Client: The target is a Campylobacterales protein containing a ParE-like toxin domain, of the type II bacterial toxin-antitoxin family.

Target sequence: MIFKEEFHPKIKSDLKQIDKGVVEKIKILHLNNILQDPCRYEPLKGSLSNLYSYHFRENKVEYRIAYEVKEETVIFYYMIGKRENLYKNIETRI

Starting nanobody, numbered sequentially along the chain: QVQLVETGGGLVQPGGSLRLSCTASGFTFSKNEMTWYRQAPGKQRELVAVINAINNFTNYTDSVRGRFTISRDNTKNMVYLQMNSLKPEDTAVYYCNVEGYDSWGQGTQVTVSS

Backbone model:
């Protein structure tokens, strides 16, 4: 199955808050893991359950990538950041 | 406890090849993504190649794409880096790493020099 990727405009600023080495790994490993099987990962809780959360840890920091699978053909990425920042800010992006 | 042992480094001429091996223990190897990094003198450690655990998807930094190949053998708990068309710029200590852990081996020295 082939998915088209789309990114919320604020993803650019999210990546600026993340170390460049981690950003590179996000691009070459983590986003590709999502592309391979976007429905494999955990839904967010509550009213956000239409969104998925991909989890990874780097340098003892917990990161989240929040996204939605739209119309079974598009992955829309809402947010990339530290775990605590995701739950604080995600509502402003949906 | 995570343990990573890199081998296979050495001195080679430009254009030559080397195959690096990494023996891994202390975690469930088949369920973890594996990476190769390298560090040249005076530089920060940089990412080289990744292999995921789902379907062995591989990816590379642009400087090595087409020349290096990462692979894994889950029955032996080993990850490999086949390095072809080596350049002086590839001179570094090479490290394998398991995604999500902050544990490092001694690395293996690769020197590309005439």
């Amino acid at each position: 199955m082939i998915f088209k990727e789309e990114f919320h405009p604020k993803i650019k600023s999210d990546l600026k808050q993340i170390d460049k080495g981690v950003v590179e790994k996000i691009k070459i490993l983590h986003l590709n893991n999502i592309l391979q099987d976007p429905c494999r990962y955990e839904p967010l809780k509550g009213s956000l359950s239409n969104l998925y959360s991909y989890h990874f840890r780097e340098n003892k920091v917990e990161y989240r990538i929040a996204y939605e699978v739209k119309e079974e053909t598009v992955i829309f990425y809402y947010m990339i950041g530290k775990r605590e920042n995701l739950y604080k800010n995600i509502e402003t992006r949906i | 406890q995570v343990q990573l042992v890199e081998t296979g480094g050495g001195l080679v001429q430009p254009g030559g090849s080397l195959r690096l091996s990494c023996t891994a223990s202390g975690f469930t190897f088949s369920k973890n993504e594996m990476t190769w990094y390298r560090q040249a003198p005076g530089k920060q450690r940089e990412l080289v190649a990744v292999i995921n655990a789902i379907n062995n998807f591989t990816n590379y930094t642009d400087s090595v794409r087409g020349r290096f190949t990462i692979s894994r053998d889950n029955t032996k708990n080993m990850v490999y880096l086949q390095m072809n068309s080596l350049k002086p710029e590839d001179t570094a200590v090479y490290y394998c790493n398991v995604e999500g852990y902050d544990s490092w081996g001694q690395g293996t020295q690769v020197t590309v020099s005439s």

Consultant: Every structure and effect here comes from comparing computed models, and none is measured.

Client: As a first step, does Phe57→Tyr give the target a stronger partner than the starting design?

Consultant: No, a weaker one is predicted. Phe57, in the binder's CDR2, rests against target Asn32. Tyrosine adds only a hydroxyl, yet the model no longer places the binder reliably, so that group may fit poorly here. The starting design remains the template for the next substitution.

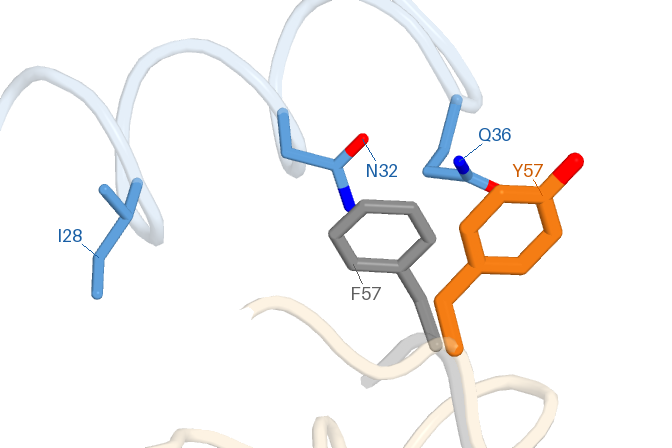
Phe57→Tyr near target Ile28, Asn32 and Gln36, with the old side chain gray, the new one orange and target residues blue. In every panel, a dashed line is a polar contact in that particular model; the description keeps to bonds found in a majority of the models.

Client: Comment on whether Asn59→Ile + Gly100→Ser + Asp102→Thr favours or disfavours binding.

Consultant: It strongly disfavours predicted binding, and we keep the template. Asn59, in CDR2, lies against target Ile28 and hydrogen-bonds to its backbone, which an isoleucine side chain cannot do. In CDR3, Gly100 and Asp102 only graze target Arg57 and Lys60, respectively. The lost bond is a plausible cause, but no dependable binding arrangement emerges and the substitutions cannot be separated.

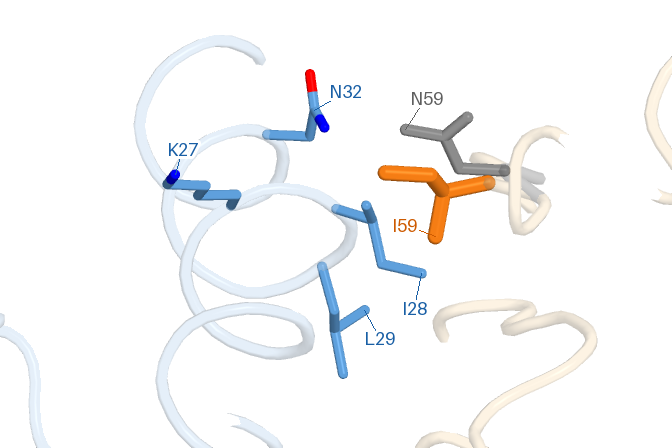
Asn59→Ile, overlaid on the template's pose, with target Lys27, Ile28, Leu29 and Asn32.

Client: How does Lys31→Asn + Glu33→Asp + Asn56→Ser change affinity?

Consultant: It raises predicted affinity greatly, and this becomes the template. Binder positions 31 and 56 make no lasting target contact before or after. In CDR1, Asp33 sits against target Leu29 and hydrogen-bonds to target Asn33, just as glutamate does. The shorter side chain might hold that bond with less freedom to move, but the contacts don't explain the gain, and no single substitution can be credited.

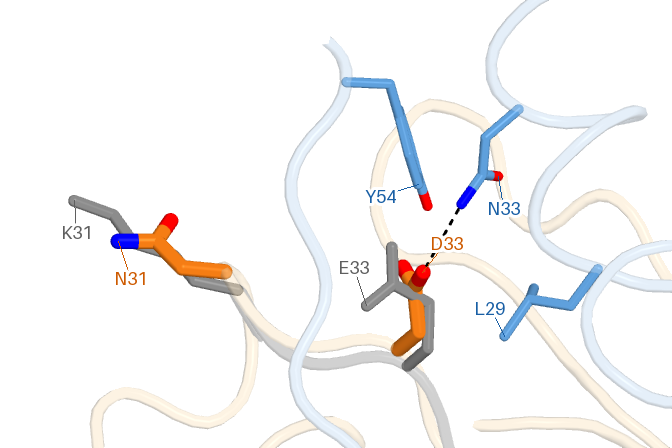
Glu33→Asp and Lys31→Asn, with target Leu29, Asn33 and Tyr54.

Client: Does Asp33→Gln make a stronger partner than the new template?

Consultant: No, a much weaker one in the prediction, so Asp33 stays. Its contacts with target Leu29 and Asn33 give way to an uncertain placement of the binder. Glutamine can still hydrogen-bond, but it is longer and neutral, suggesting that length, charge or both matter here.

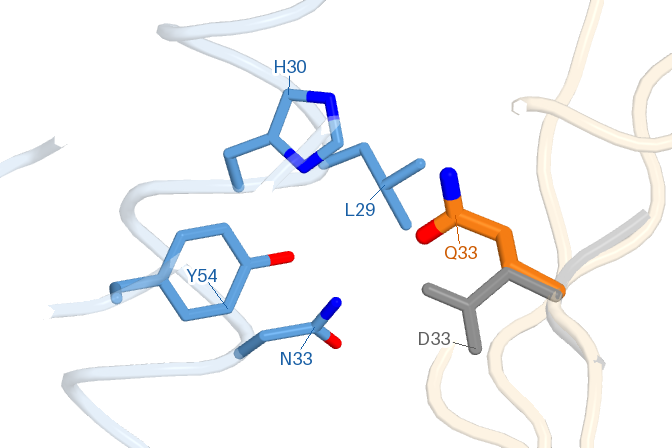
Asp33→Gln, overlaid on the template's pose, with target Leu29, His30, Asn33 and Tyr54.

Client: Is binding favoured or disfavoured by Asp33→Asn + Asn52→Leu + Phe57→Tyr?

Consultant: Heavily disfavoured, the model says, and none is kept. In the template, Asp33 and CDR2's Asn52 both hydrogen-bond to target Asn33, while Phe57 touches target Asn32 and Gln36. This step removes one partner's charge and the other's polar group, and repeats the unfavourable tyrosine. The binder finds no settled position, and the blame can't be divided.

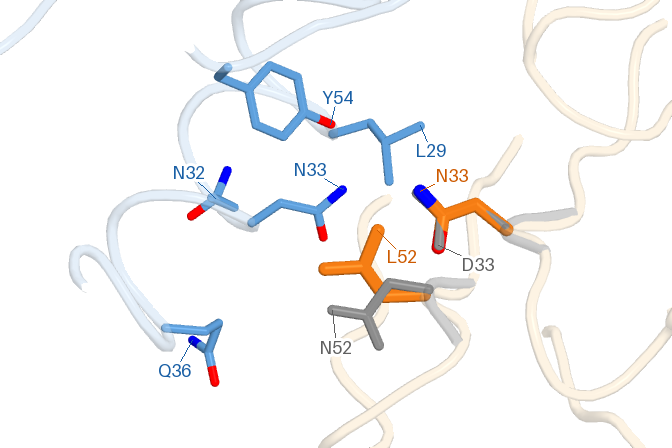
Asn52→Leu and Asp33→Asn, overlaid on the template's pose, with target Leu29, Asn32, Asn33, Gln36 and Tyr54.

Client: What does Ile54→Trp + Phe57→Thr + Asn59→Asp do to affinity?

Consultant: It probably lowers it sharply, so the template stands. These CDR2 positions meet target Arg40, the Asn32 and Gln36 pair, and Ile28, respectively. The step adds bulk at the first, removes a ring at the second and takes away a hydrogen-bond donor at the third. Any of these could explain why no convincing complex forms.

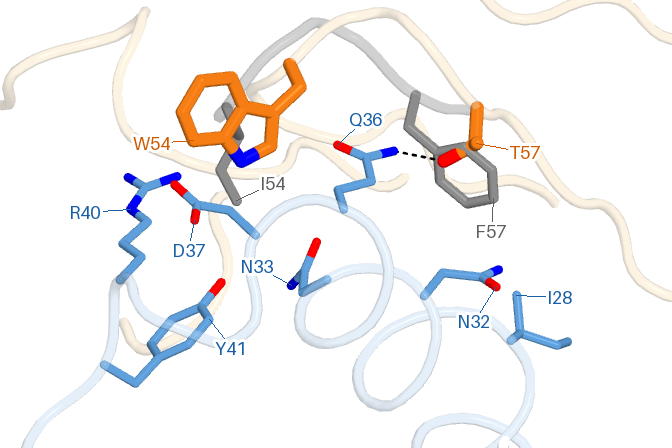
Ile54→Trp and Phe57→Thr, with target Ile28, Asn32, Asn33, Gln36, Asp37, Arg40 and Tyr41.

Client: Would Phe57→Ser alone give a stronger partner?

Consultant: No, a far weaker one is expected, and Phe57 stays. Serine is too small to cover target Asn32 and Gln36 as the ring does, and the binder's placement becomes unreliable. This template seems to depend on that packing.

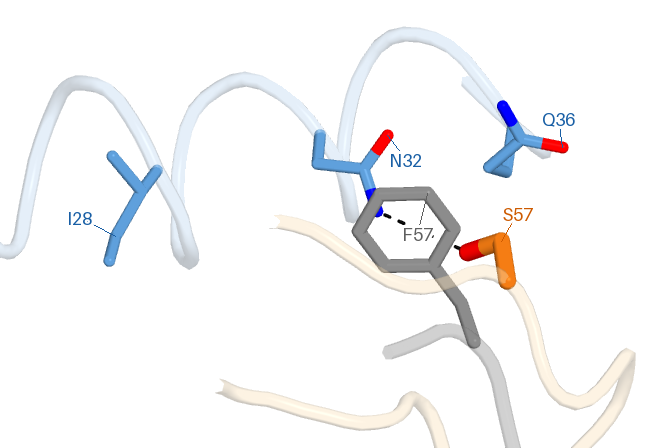
Phe57→Ser, with target Ile28, Asn32 and Gln36.

Client: Comment on how binding fares with Asp33→Asn + Val50→Tyr + Asp102→Thr.

Consultant: It is strongly disfavoured in the model, so all are dropped. Val50, in CDR2, nestles against target Ile28 and Leu29, a hydrophobic patch that tyrosine may crowd. Charge also disappears from Asp33, which bonds to target Asn33, and from Asp102, near target Lys60. With no trustworthy complex to inspect, the cause stays open.

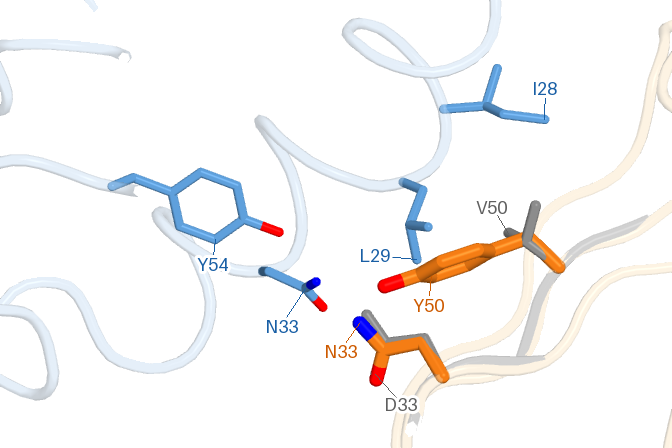
Val50→Tyr and Asp33→Asn, overlaid on the template's pose, with target Ile28, Leu29, Asn33 and Tyr54.

Client: How does affinity respond to Thr35→Glu + Phe57→Ser + Gly100→Trp?

Consultant: It probably falls a long way, and the template is unchanged. Thr35, in CDR1, has no regular target contact, and Gly100 just brushes target Arg57. The variant has no clear docking position. Losing the ring against target Asn32 and Gln36 is already costly alone, so we learn little about the added charge and bulk.

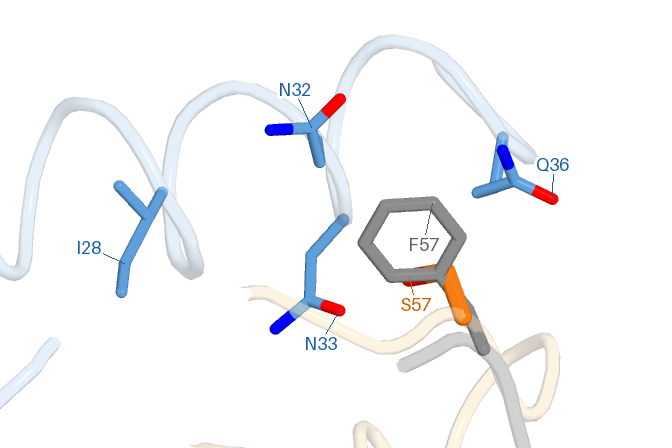
Phe57→Ser, overlaid on the template's pose, with target Ile28, Asn32, Asn33 and Gln36.

Client: Does the target gain a stronger partner from Asp33→Trp + Asn52→Leu + Asp102→Glu?

Consultant: No, a much weaker one is predicted, and we discard it. The binder loses both side chains that hydrogen-bond to target Asn33 and is no longer placed with confidence. Tryptophan may be too large beside target Leu29, while glutamate keeps the charge near target Lys60. No one substitution is isolated.

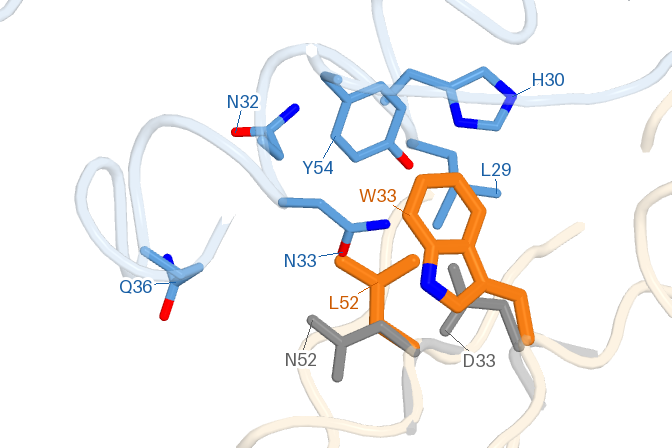
Asp33→Trp and Asn52→Leu, overlaid on the template's pose, with target Leu29, His30, Asn32, Asn33, Gln36 and Tyr54.

Client: Does Asn59→Met favour or disfavour binding?

Consultant: It greatly disfavours modelled binding, so Asn59 is retained. Methionine could in principle lie against target Ile28, but cannot replace asparagine's hydrogen bond to that backbone, and the model settles on no arrangement. I infer that a compact polar group suits this spot.

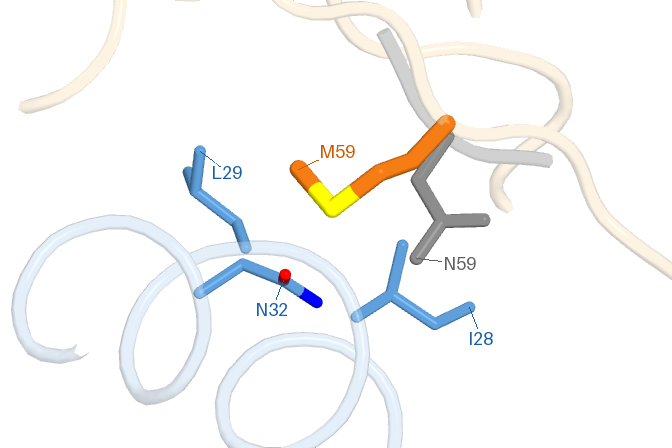
Asn59→Met, with target Ile28, Leu29 and Asn32.

Client: How does Phe57→Trp change affinity?

Consultant: It probably lowers it, and we stay with phenylalanine. The complex still forms in the model, but the larger ring touches target Ile28 and Asn32 instead of Asn32 and Gln36. Reaching a hydrophobic neighbour apparently doesn't make up for the altered fit.

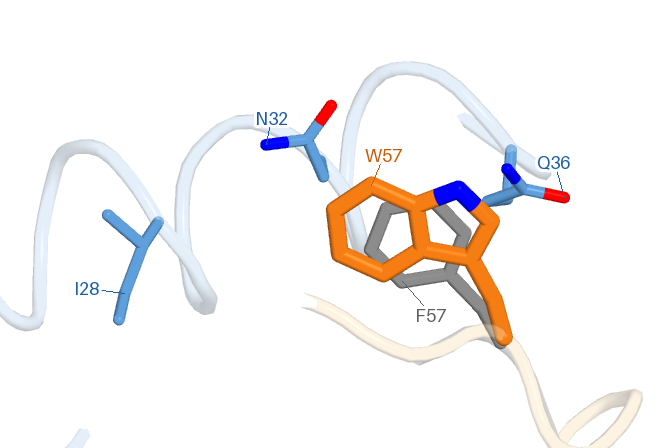
Phe57→Trp, with target Ile28, Asn32 and Gln36.

Client: Is the binder a stronger partner with Asp33→Thr + Val50→Ser + Phe57→Gln?

Consultant: No, it is predicted to be far weaker, and the template holds. The step removes the carboxylate at target Asn33, the hydrophobic contact with target Ile28 and Leu29, and the ring over target Asn32 and Gln36. No reliable complex remains, perhaps because several supports go together.

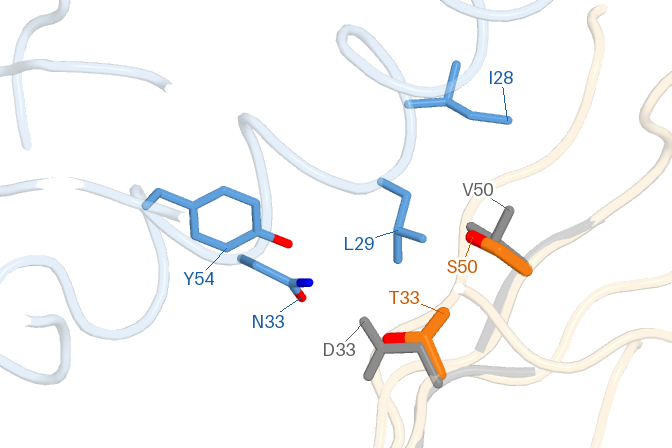
Asp33→Thr and Val50→Ser, overlaid on the template's pose, with target Ile28, Leu29, Asn33 and Tyr54.

Client: Comment on whether Asn52→Leu by itself favours or disfavours binding.

Consultant: It favours predicted binding, and joins the template. Leucine gives up a hydrogen bond to target Asn33 but packs against target Leu29, Asn32 and Asn33. Elsewhere, binder Ile54 gains contact with target Gln36, and binder Glu99 loses its hydrogen bond to target His30. The broader packing seems to outweigh the lost bonds. The earlier failures containing Leu52 therefore probably reflect its companions, which each time include replacing Asp33.

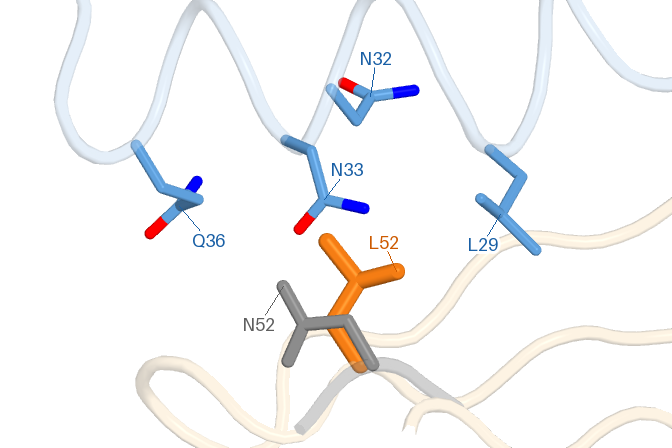
Asn52→Leu, with target Leu29, Asn32, Asn33 and Gln36.

Client: What happens to affinity with Thr35→Gln + Leu52→Asn + Asn59→Arg?

Consultant: It probably drops steeply, so nothing is carried forward. Reverting Leu52 surrenders its new packing, and glutamine enlarges a residue that only skims target Leu29. Long, charged arginine may also be unable to reproduce Asn59's bond to the target Ile28 backbone. The binder's position becomes uncertain, and the shares of blame are unknown.

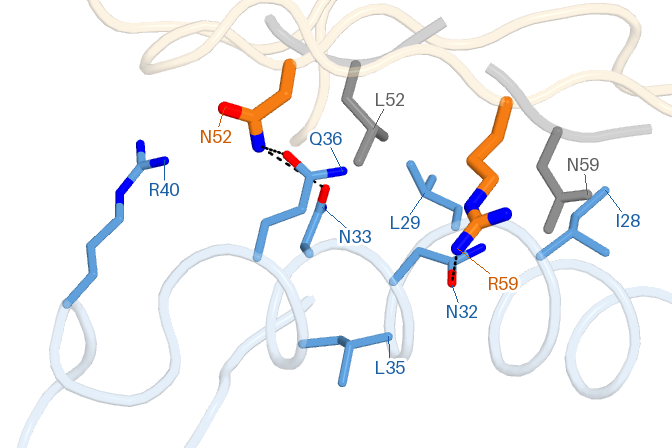
Leu52→Asn and Asn59→Arg, with target Ile28, Leu29, Asn32, Asn33, Leu35, Gln36 and Arg40.

Client: Does Asn31→Ser + Asn32→Tyr + Phe57→Ser in the binder make a stronger partner?

Consultant: No, a roughly equivalent one is predicted, and the template stays. Neither CDR1 position holds a target contact before or after. Ser57 hydrogen-bonds to target Asn32 and Gln36 and still touches the latter, while binder Leu52 loses contact with target Leu29 and binder Asn59 loses its backbone bond. The new bonds may offset those losses. Serine alone is very costly in the earlier template, so this tolerance could come from Leu52, the CDR1 substitutions or both.

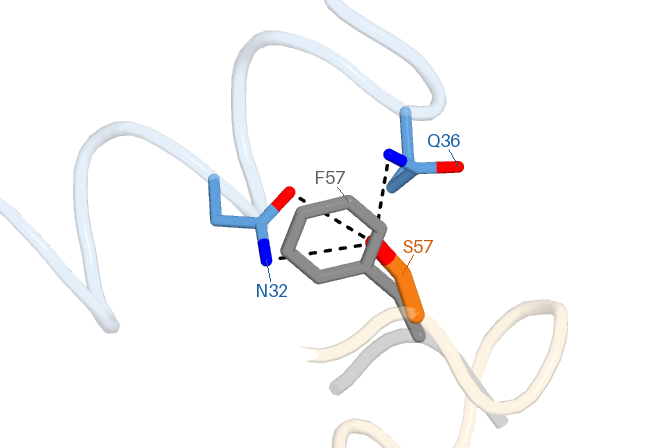
Phe57→Ser, with target Asn32 and Gln36.

Client: Which design is best overall?

Consultant: The one carrying Lys31→Asn + Glu33→Asp + Asn52→Leu + Asn56→Ser. It has a confidently modelled interface and is predicted to bind far better than the start.

Its sequence is: QVQLVETGGGLVQPGGSLRLSCTASGFTFSNNDMTWYRQAPGKQRELVAVILAINSFTNYTDSVRGRFTISRDNTKNMVYLQMNSLKPEDTAVYYCNVEGYDSWGQGTQVTVSS

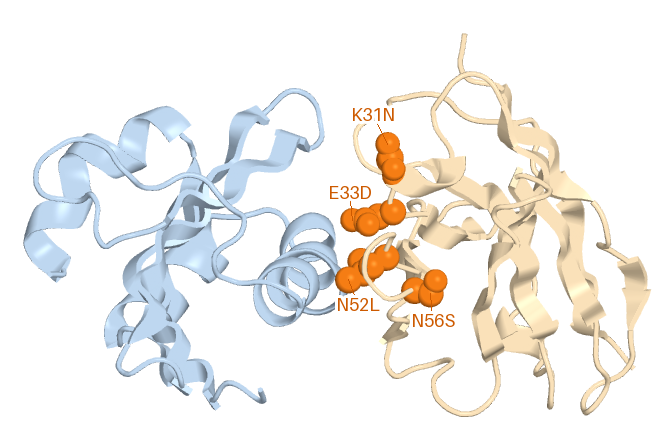
The whole final complex, with the target pale blue, the binder pale orange and side chains that differ from the start as orange spheres.

Client: What does this target want from a binder?

Consultant: The predictions favour a close fit along the target's helical surface from Glu24 to Gln36. They favour aliphatic side chains at binder Val50 and Leu52, covering target Ile28 and Leu29, with Ile54 against target Gln36. Phenylalanine is the most dependable choice at binder position 57, though serine is tolerated in one combination.

Around that packing, they favour compact polar binder residues: Asp33 bonding to target Asn33, Asn55 to target Gln36 and Asn59 to the target Ile28 backbone. Binder Tyr37 hydrogen-bonds to target Lys25 and binder Glu99 forms a salt bridge with it, despite lying near the like-charged target Glu58. Framework residues Leu47 and Thr61 add packing. Those four and Asn55 are never varied, so their importance is inferred from contacts alone.

The predictions argue against glutamine at binder position 33, methionine at 59, and tyrosine or tryptophan at 57. More tentatively, since the evidence comes largely from combined substitutions, they discourage any loss of the acid at 33, any replacement of Asn59, and bulky or polar residues at 50.